User: The binder covers a patch of loops on its target, a bacterial topoisomerase DNA-binding C4 zinc finger. It is an antibody Fv with heavy (HC) and light (LC) variable domains.

Target: MKKKAACSEHADLSPTGITCPECTEGEIVPTRGRFGLMWACSARPKCKFWLKARPTGKHCKHKRNRKTCGALMMEGTKTIPERCSDKECPNHNSHKLKA

Starting binder: VH: QVQLVQSGSELKKPGASVKVSCKASEYTYIFYGINWVKQAPGQGFEWMGWINTYTGKITYAQGFTGRFVFSLDTSVSTAYLQISSLKAEDTATYYCANTQQGYFAYWGQGTTVTVSS VL: DVVMTQTPPSLPVNPGEPASISCRSSQSLLHSDGKNRLHWYLQKPGQSPQLLIYKASNRFSGVPDRFSGSGSGTDFTLKISWVEAEDVGVYFCSQFMDGRGTFGGGTKLEIK

Advisor: All structures and outcomes here come from modelling, so they are plausible but untested. Numbering is sequential along each chain, and residues without HC or LC belong to the target. Each mutant is compared with the template, the best design so far.

User: HC Phe31 rests on His59, and LC His31 on Glu25 and Ala43. What do HC Phe31 to Leu and LC His31 to Gly do to the interaction?

Advisor: Nothing notable; it is predicted to hold. Leucine still meets His59, while glycine makes no lasting contact. LC Ser32 and LC Asp33 pick up contacts with the Arg44 backbone and Ser42, perhaps compensating.

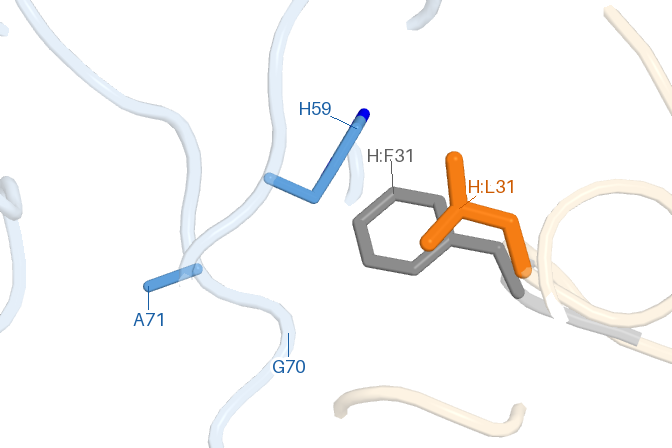
HC Phe31 to Leu near His59, with the old side chain gray, the new orange and target residues blue. These views use one predicted model apiece and draw its polar contacts as dashes; the description keeps to bonds found in a majority of the models.

User: HC Asn52 hydrogen-bonds to the Glu22 backbone, and HC Thr55 lies against Glu22. How does HC Asn52 to Ile with HC Thr55 to Asn compare?

Advisor: It closely matches the template in predicted affinity. Both new residues only graze the target, but added packing from HC Phe31 and HC Tyr54 may offset the lost bond.

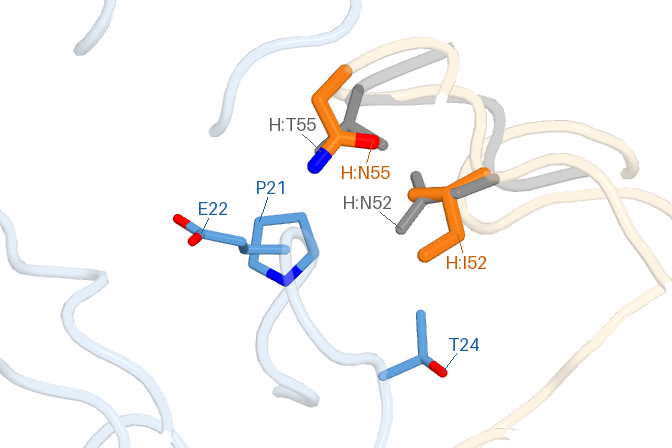
HC Asn52 to Ile and HC Thr55 to Asn near Pro21 and Glu22.

User: Would HC Thr55 to Tyr, beside Glu22, hurt binding together with LC Ser32 to Ile, where serine brushes Ser42 and Ala43?

Advisor: No, the model suggests no real effect. Tyrosine hydrogen-bonds to Glu22 and isoleucine packs against Ala43, yet these contacts apparently add little.

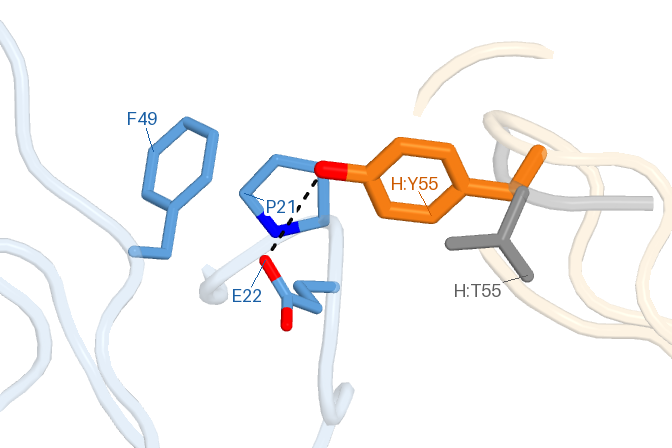
HC Thr55 to Tyr near Pro21, Glu22 and Phe49.

User: HC Asn52 bonds to Glu22, and LC Phe96 leans on Glu25. Do HC Asn52 to Ala and LC Phe96 to Asp make a stronger or weaker binder?

Advisor: Much weaker, by prediction, with no reliable bound structure. Alanine cannot make the side-chain bond, and aspartate may repel Glu25, but their effects cannot be separated.

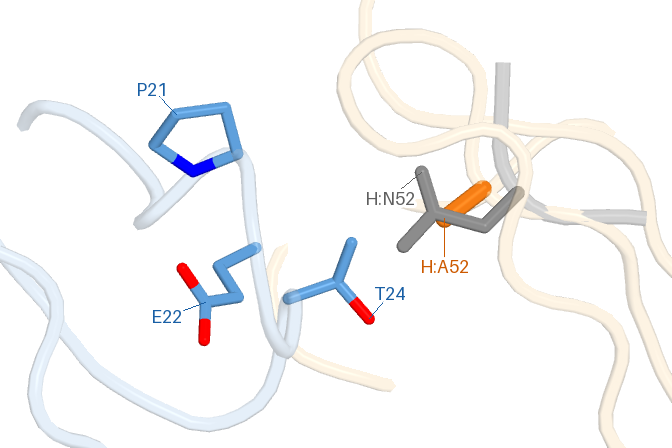
HC Asn52 to Ala near Pro21, Glu22 and Thr24.

User: HC Tyr54 touches Pro21, Phe49 and Ala71. Is binding worse or better with HC Tyr54 to Phe?

Advisor: Worse, in the model. Of those partners, phenylalanine keeps only Pro21, so the hydroxyl probably extends the residue's reach or helps seat the ring.

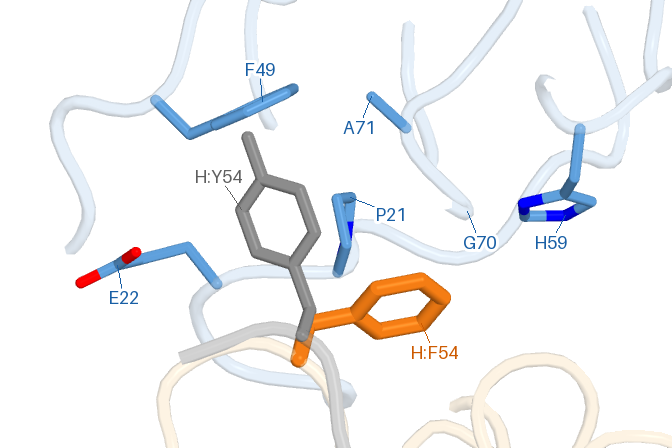
HC Tyr54 to Phe near Pro21, Phe49 and Ala71.

User: LC Ser32 skims Ser42 and Ala43. Does LC Ser32 to Phe weaken or strengthen the grip?

Advisor: Neither; the computed grip is essentially unchanged. The ring only grazes Ala43 and Arg44, apparently burying little surface.

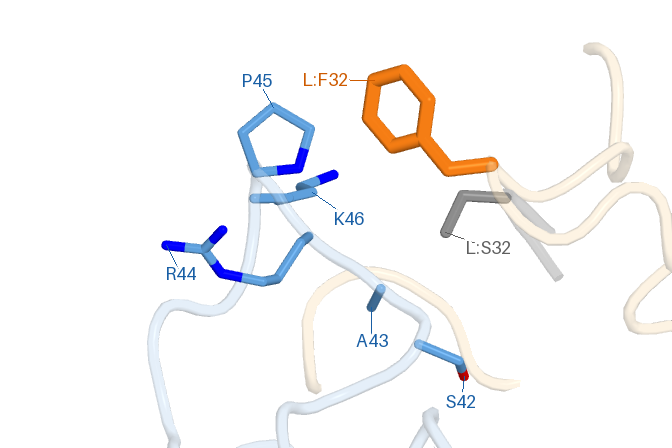
LC Ser32 to Phe near Ser42, Ala43 and Arg44.

User: HC Asn52 holds the Glu22 backbone, and LC Met97 brushes Glu25. Say what HC Asn52 to Gln with LC Met97 to Arg does.

Advisor: It is predicted to loosen the interaction. The longer glutamine misses the backbone bond, arginine finds no steady partner, and packing on Thr24, Glu25 and Ala43 thins. Either mutation could be responsible.

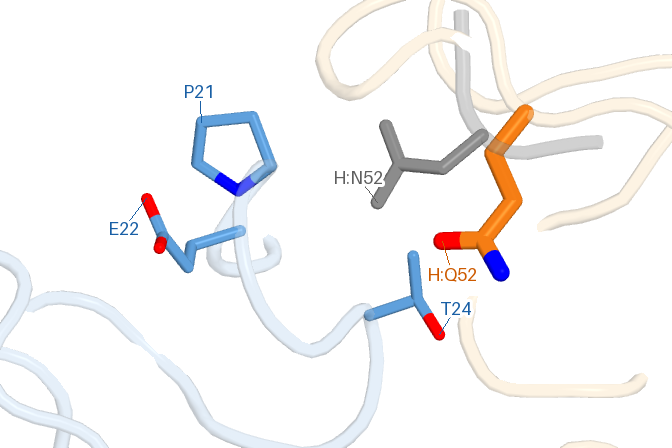
HC Asn52 to Gln near Pro21, Glu22 and Thr24.

User: HC Gln100 grazes Thr19 and Thr24, while HC Gln101 bonds to Thr19 and, backbone to backbone, to Thr24. How does HC Gln100 to Glu with HC Gln101 to Gly compare?

Advisor: Its predicted affinity is about the template's. Both new residues make only slight contact, so the lost bonds seem dispensable, or are offset by HC Phe31 settling against Pro21 and Leu72.

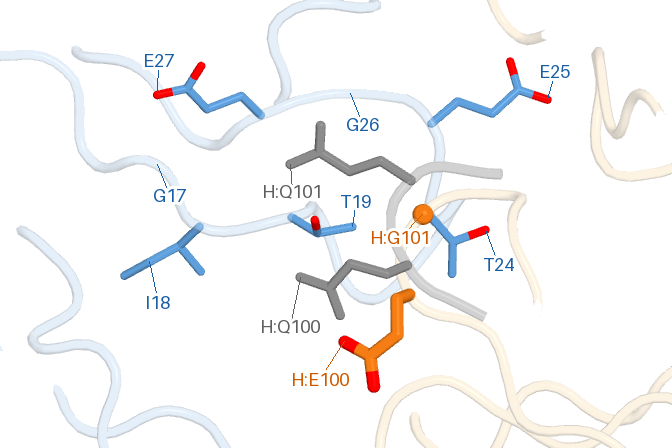
HC Gln100 to Glu and HC Gln101 to Gly near Thr19 and Thr24.

User: HC Gly56 has no lasting target contact. Would HC Gly56 to Glu hurt?

Advisor: No, it should help, according to the model. Glutamate forms a salt bridge with Lys67, probably adding attraction where glycine offered none. This mutant becomes the template.

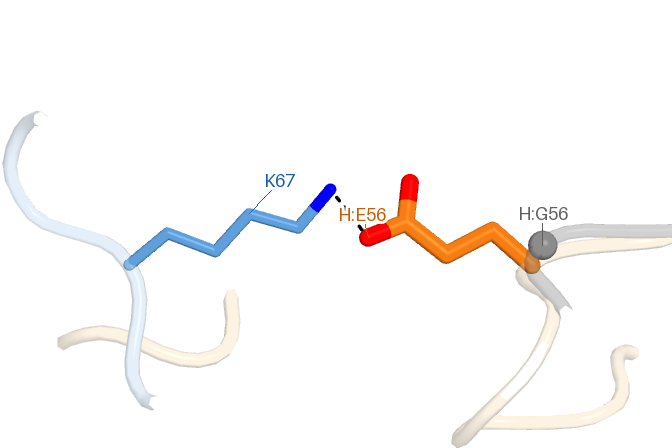
HC Gly56 to Glu near Lys67.

User: Now HC Phe31 has no steady contact, and HC Asn52 bonds to the backbones of Pro21 and Glu22. Are HC Phe31 to Leu and HC Asn52 to Arg stronger or weaker together?

Advisor: Weaker, as modelled. Leucine reaches His59 and arginine keeps the Glu22 bond, but the Pro21 bond goes, as does HC Tyr32's hold on His59. Arginine's bulk is a plausible cause, though it is not tested alone.

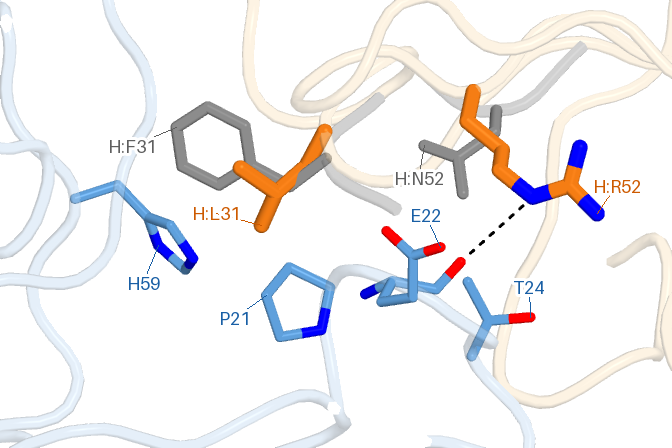
HC Phe31 to Leu and HC Asn52 to Arg near Pro21, Glu22 and His59.

User: LC Asp33 lightly touches Ser42. Is binding worse or better with LC Asp33 to Asn?

Advisor: Predicted binding is worse. Asparagine makes no steady contact, and LC His31 loses Ala43. The negative charge may suit a loop carrying Arg44 and Lys46, although no salt bridge from this position appears.

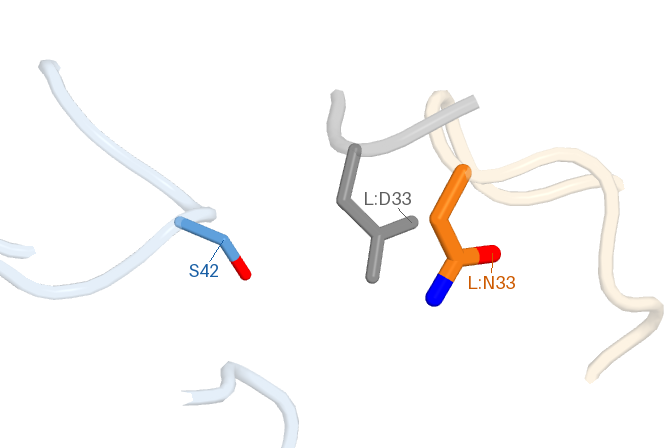
LC Asp33 to Asn near Ser42.

User: LC Arg37 hydrogen-bonds to the Glu25 backbone. Does LC Arg37 to His weaken or strengthen the grip?

Advisor: It strengthens the predicted grip. Histidine only brushes Glu25, but LC His31 now bonds to that glutamate and HC Thr99 packs against Thr24. The shorter side chain may let its neighbors settle. The template now carries this mutation alongside HC Glu56.

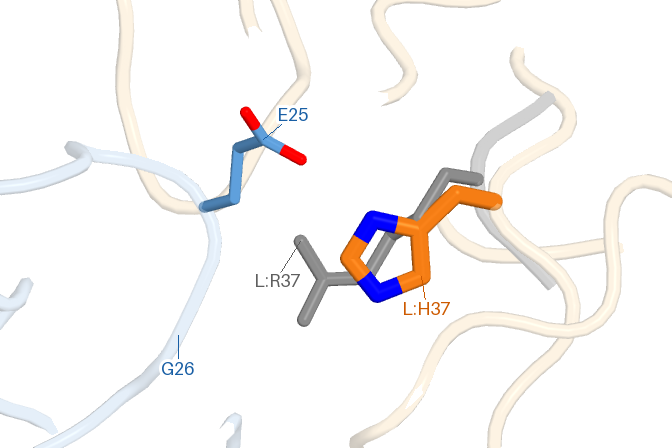
LC Arg37 to His near Glu25 and Gly26.

User: HC Tyr29 rests against His59. What does HC Tyr29 to Trp do?

Advisor: The modelled interaction holds. Tryptophan makes no lasting contact, suggesting that this packing on His59 contributes little.

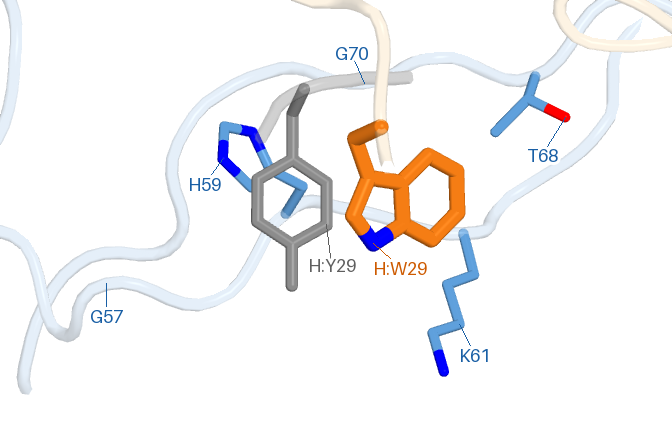
HC Tyr29 to Trp near His59, Thr68 and Gly70.

User: LC Lys55 has no steady partner on the target. How does LC Lys55 to Asn compare?

Advisor: It is level with the template in predicted affinity. Asparagine also stays clear of the target, which probably explains the tolerance.

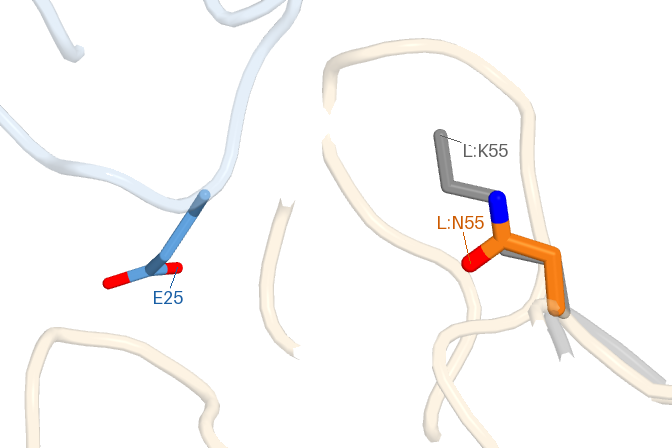
LC Lys55 to Asn with Glu25 shown.

User: HC Thr55 now just grazes Pro21 and Glu22. Would HC Thr55 to Gly hurt?

Advisor: Yes, it is predicted to hurt. Glycine loses even that light contact. Since asparagine and tyrosine are tolerated in earlier double mutants, this position may simply need a side chain to steady the loop.

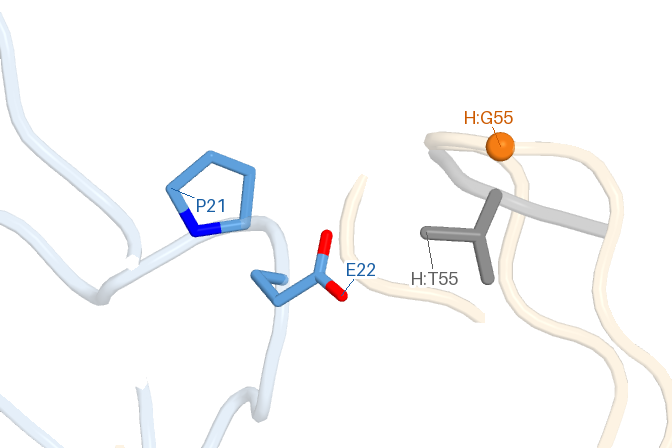
HC Thr55 to Gly near Pro21 and Glu22.

User: LC Asp33 now packs against Ser42. Is the binder stronger or weaker with LC Asp33 to Gln?

Advisor: Far weaker, the model predicts. Glutamine still meets Ser42, and the contacts do not explain so large a drop. Both neutral amides fall short here, suggesting that the charge matters.

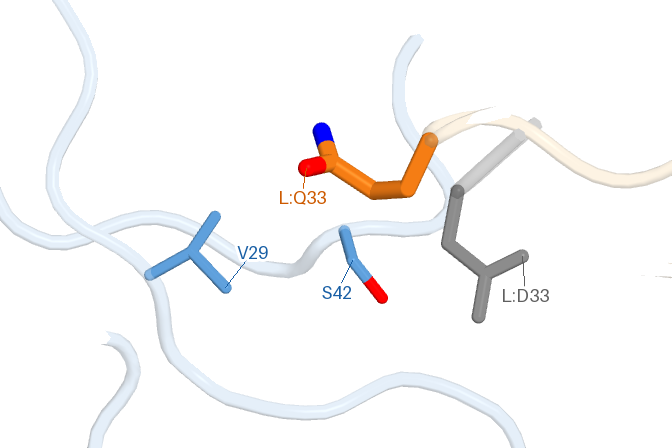
LC Asp33 to Gln near Val29 and Ser42, with the old binder overlaid on the new pose.

User: HC Gln101 bonds to the Gly17 and Thr24 backbones and lies against Thr19, while LC Ser32 bonds to the Ala43 backbone. Is binding worse or better with HC Gln101 to Leu and LC Ser32 to Phe?

Advisor: Better, as computed, and both mutations are kept. Leucine packs against Thr19 and Glu27, its backbone bonding to Thr19 and Thr24. Phenylalanine spreads across Ala43, Pro45 and Lys46. Extra buried surface probably helps, but neither mutation earns sole credit: LC Phe32 alone makes no difference on the starting template, and HC Leu101 is never tried alone.

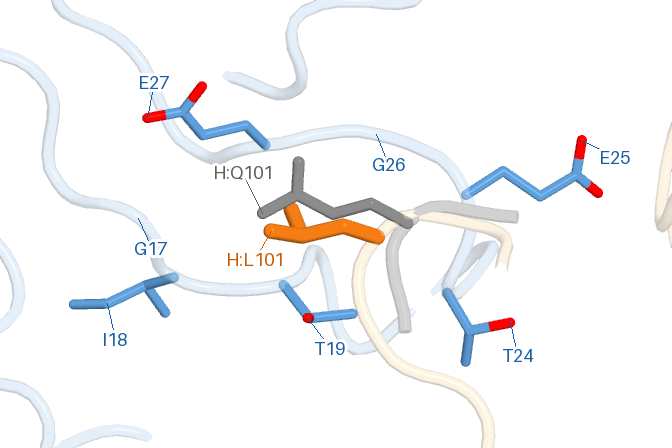
HC Gln101 to Leu near Gly17, Thr19, Thr24 and Glu27.

User: Which design is best overall?

Advisor: That last mutant, combining HC Gly56 to Glu, HC Gln101 to Leu, LC Ser32 to Phe and LC Arg37 to His. It is predicted to bind far better than the starting design, with a confidently modelled interface.

Final binder: VH: QVQLVQSGSELKKPGASVKVSCKASEYTYIFYGINWVKQAPGQGFEWMGWINTYTEKITYAQGFTGRFVFSLDTSVSTAYLQISSLKAEDTATYYCANTQLGYFAYWGQGTTVTVSS VL: DVVMTQTPPSLPVNPGEPASISCRSSQSLLHFDGKNHLHWYLQKPGQSPQLLIYKASNRFSGVPDRFSGSGSGTDFTLKISWVEAEDVGVYFCSQFMDGRGTFGGGTKLEIK

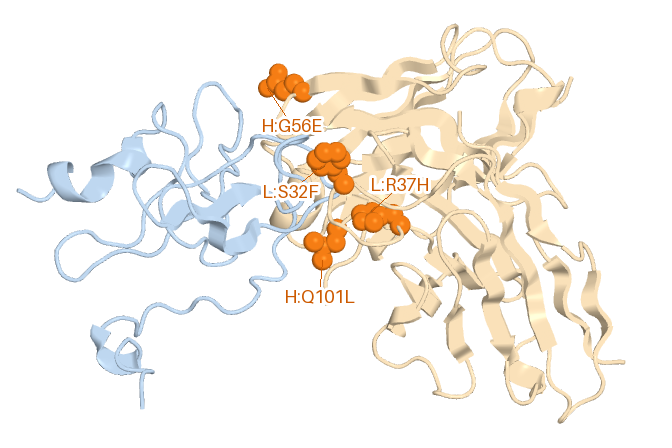
The final complex, with the target pale blue, the binder pale orange and the side chains that differ from the start as orange spheres.

User: What does this target want from a binder?

Advisor: The predictions favor a close fit along the loop from Thr19 to Glu27. HC Tyr54 covers Pro21, compact HC Asn52 bonds to the Glu22 backbone, and HC Trp50, HC Thr99 and HC Leu101 surround Thr24. Glu25 is held by LC His31, LC His37 and LC Phe96, plus backbone bonds from LC Asp98 and LC Gly99.

Around that core, they favor acids facing lysines, HC Glu56 for Lys67 and LC Asp98 for Lys46, and aspartate at LC 33. Aromatic residues in the first HC binding loop cover His59, and hydrophobic LC Phe32 and HC Leu101 do well as a pair.

The predictions argue against neutral amides at LC 33, glycine at HC 55 and removing the hydroxyl of HC Tyr54. Alanine, glutamine or arginine at HC 52, aspartate at LC 96 and arginine at LC 97 also look risky, though the evidence comes only from double mutants.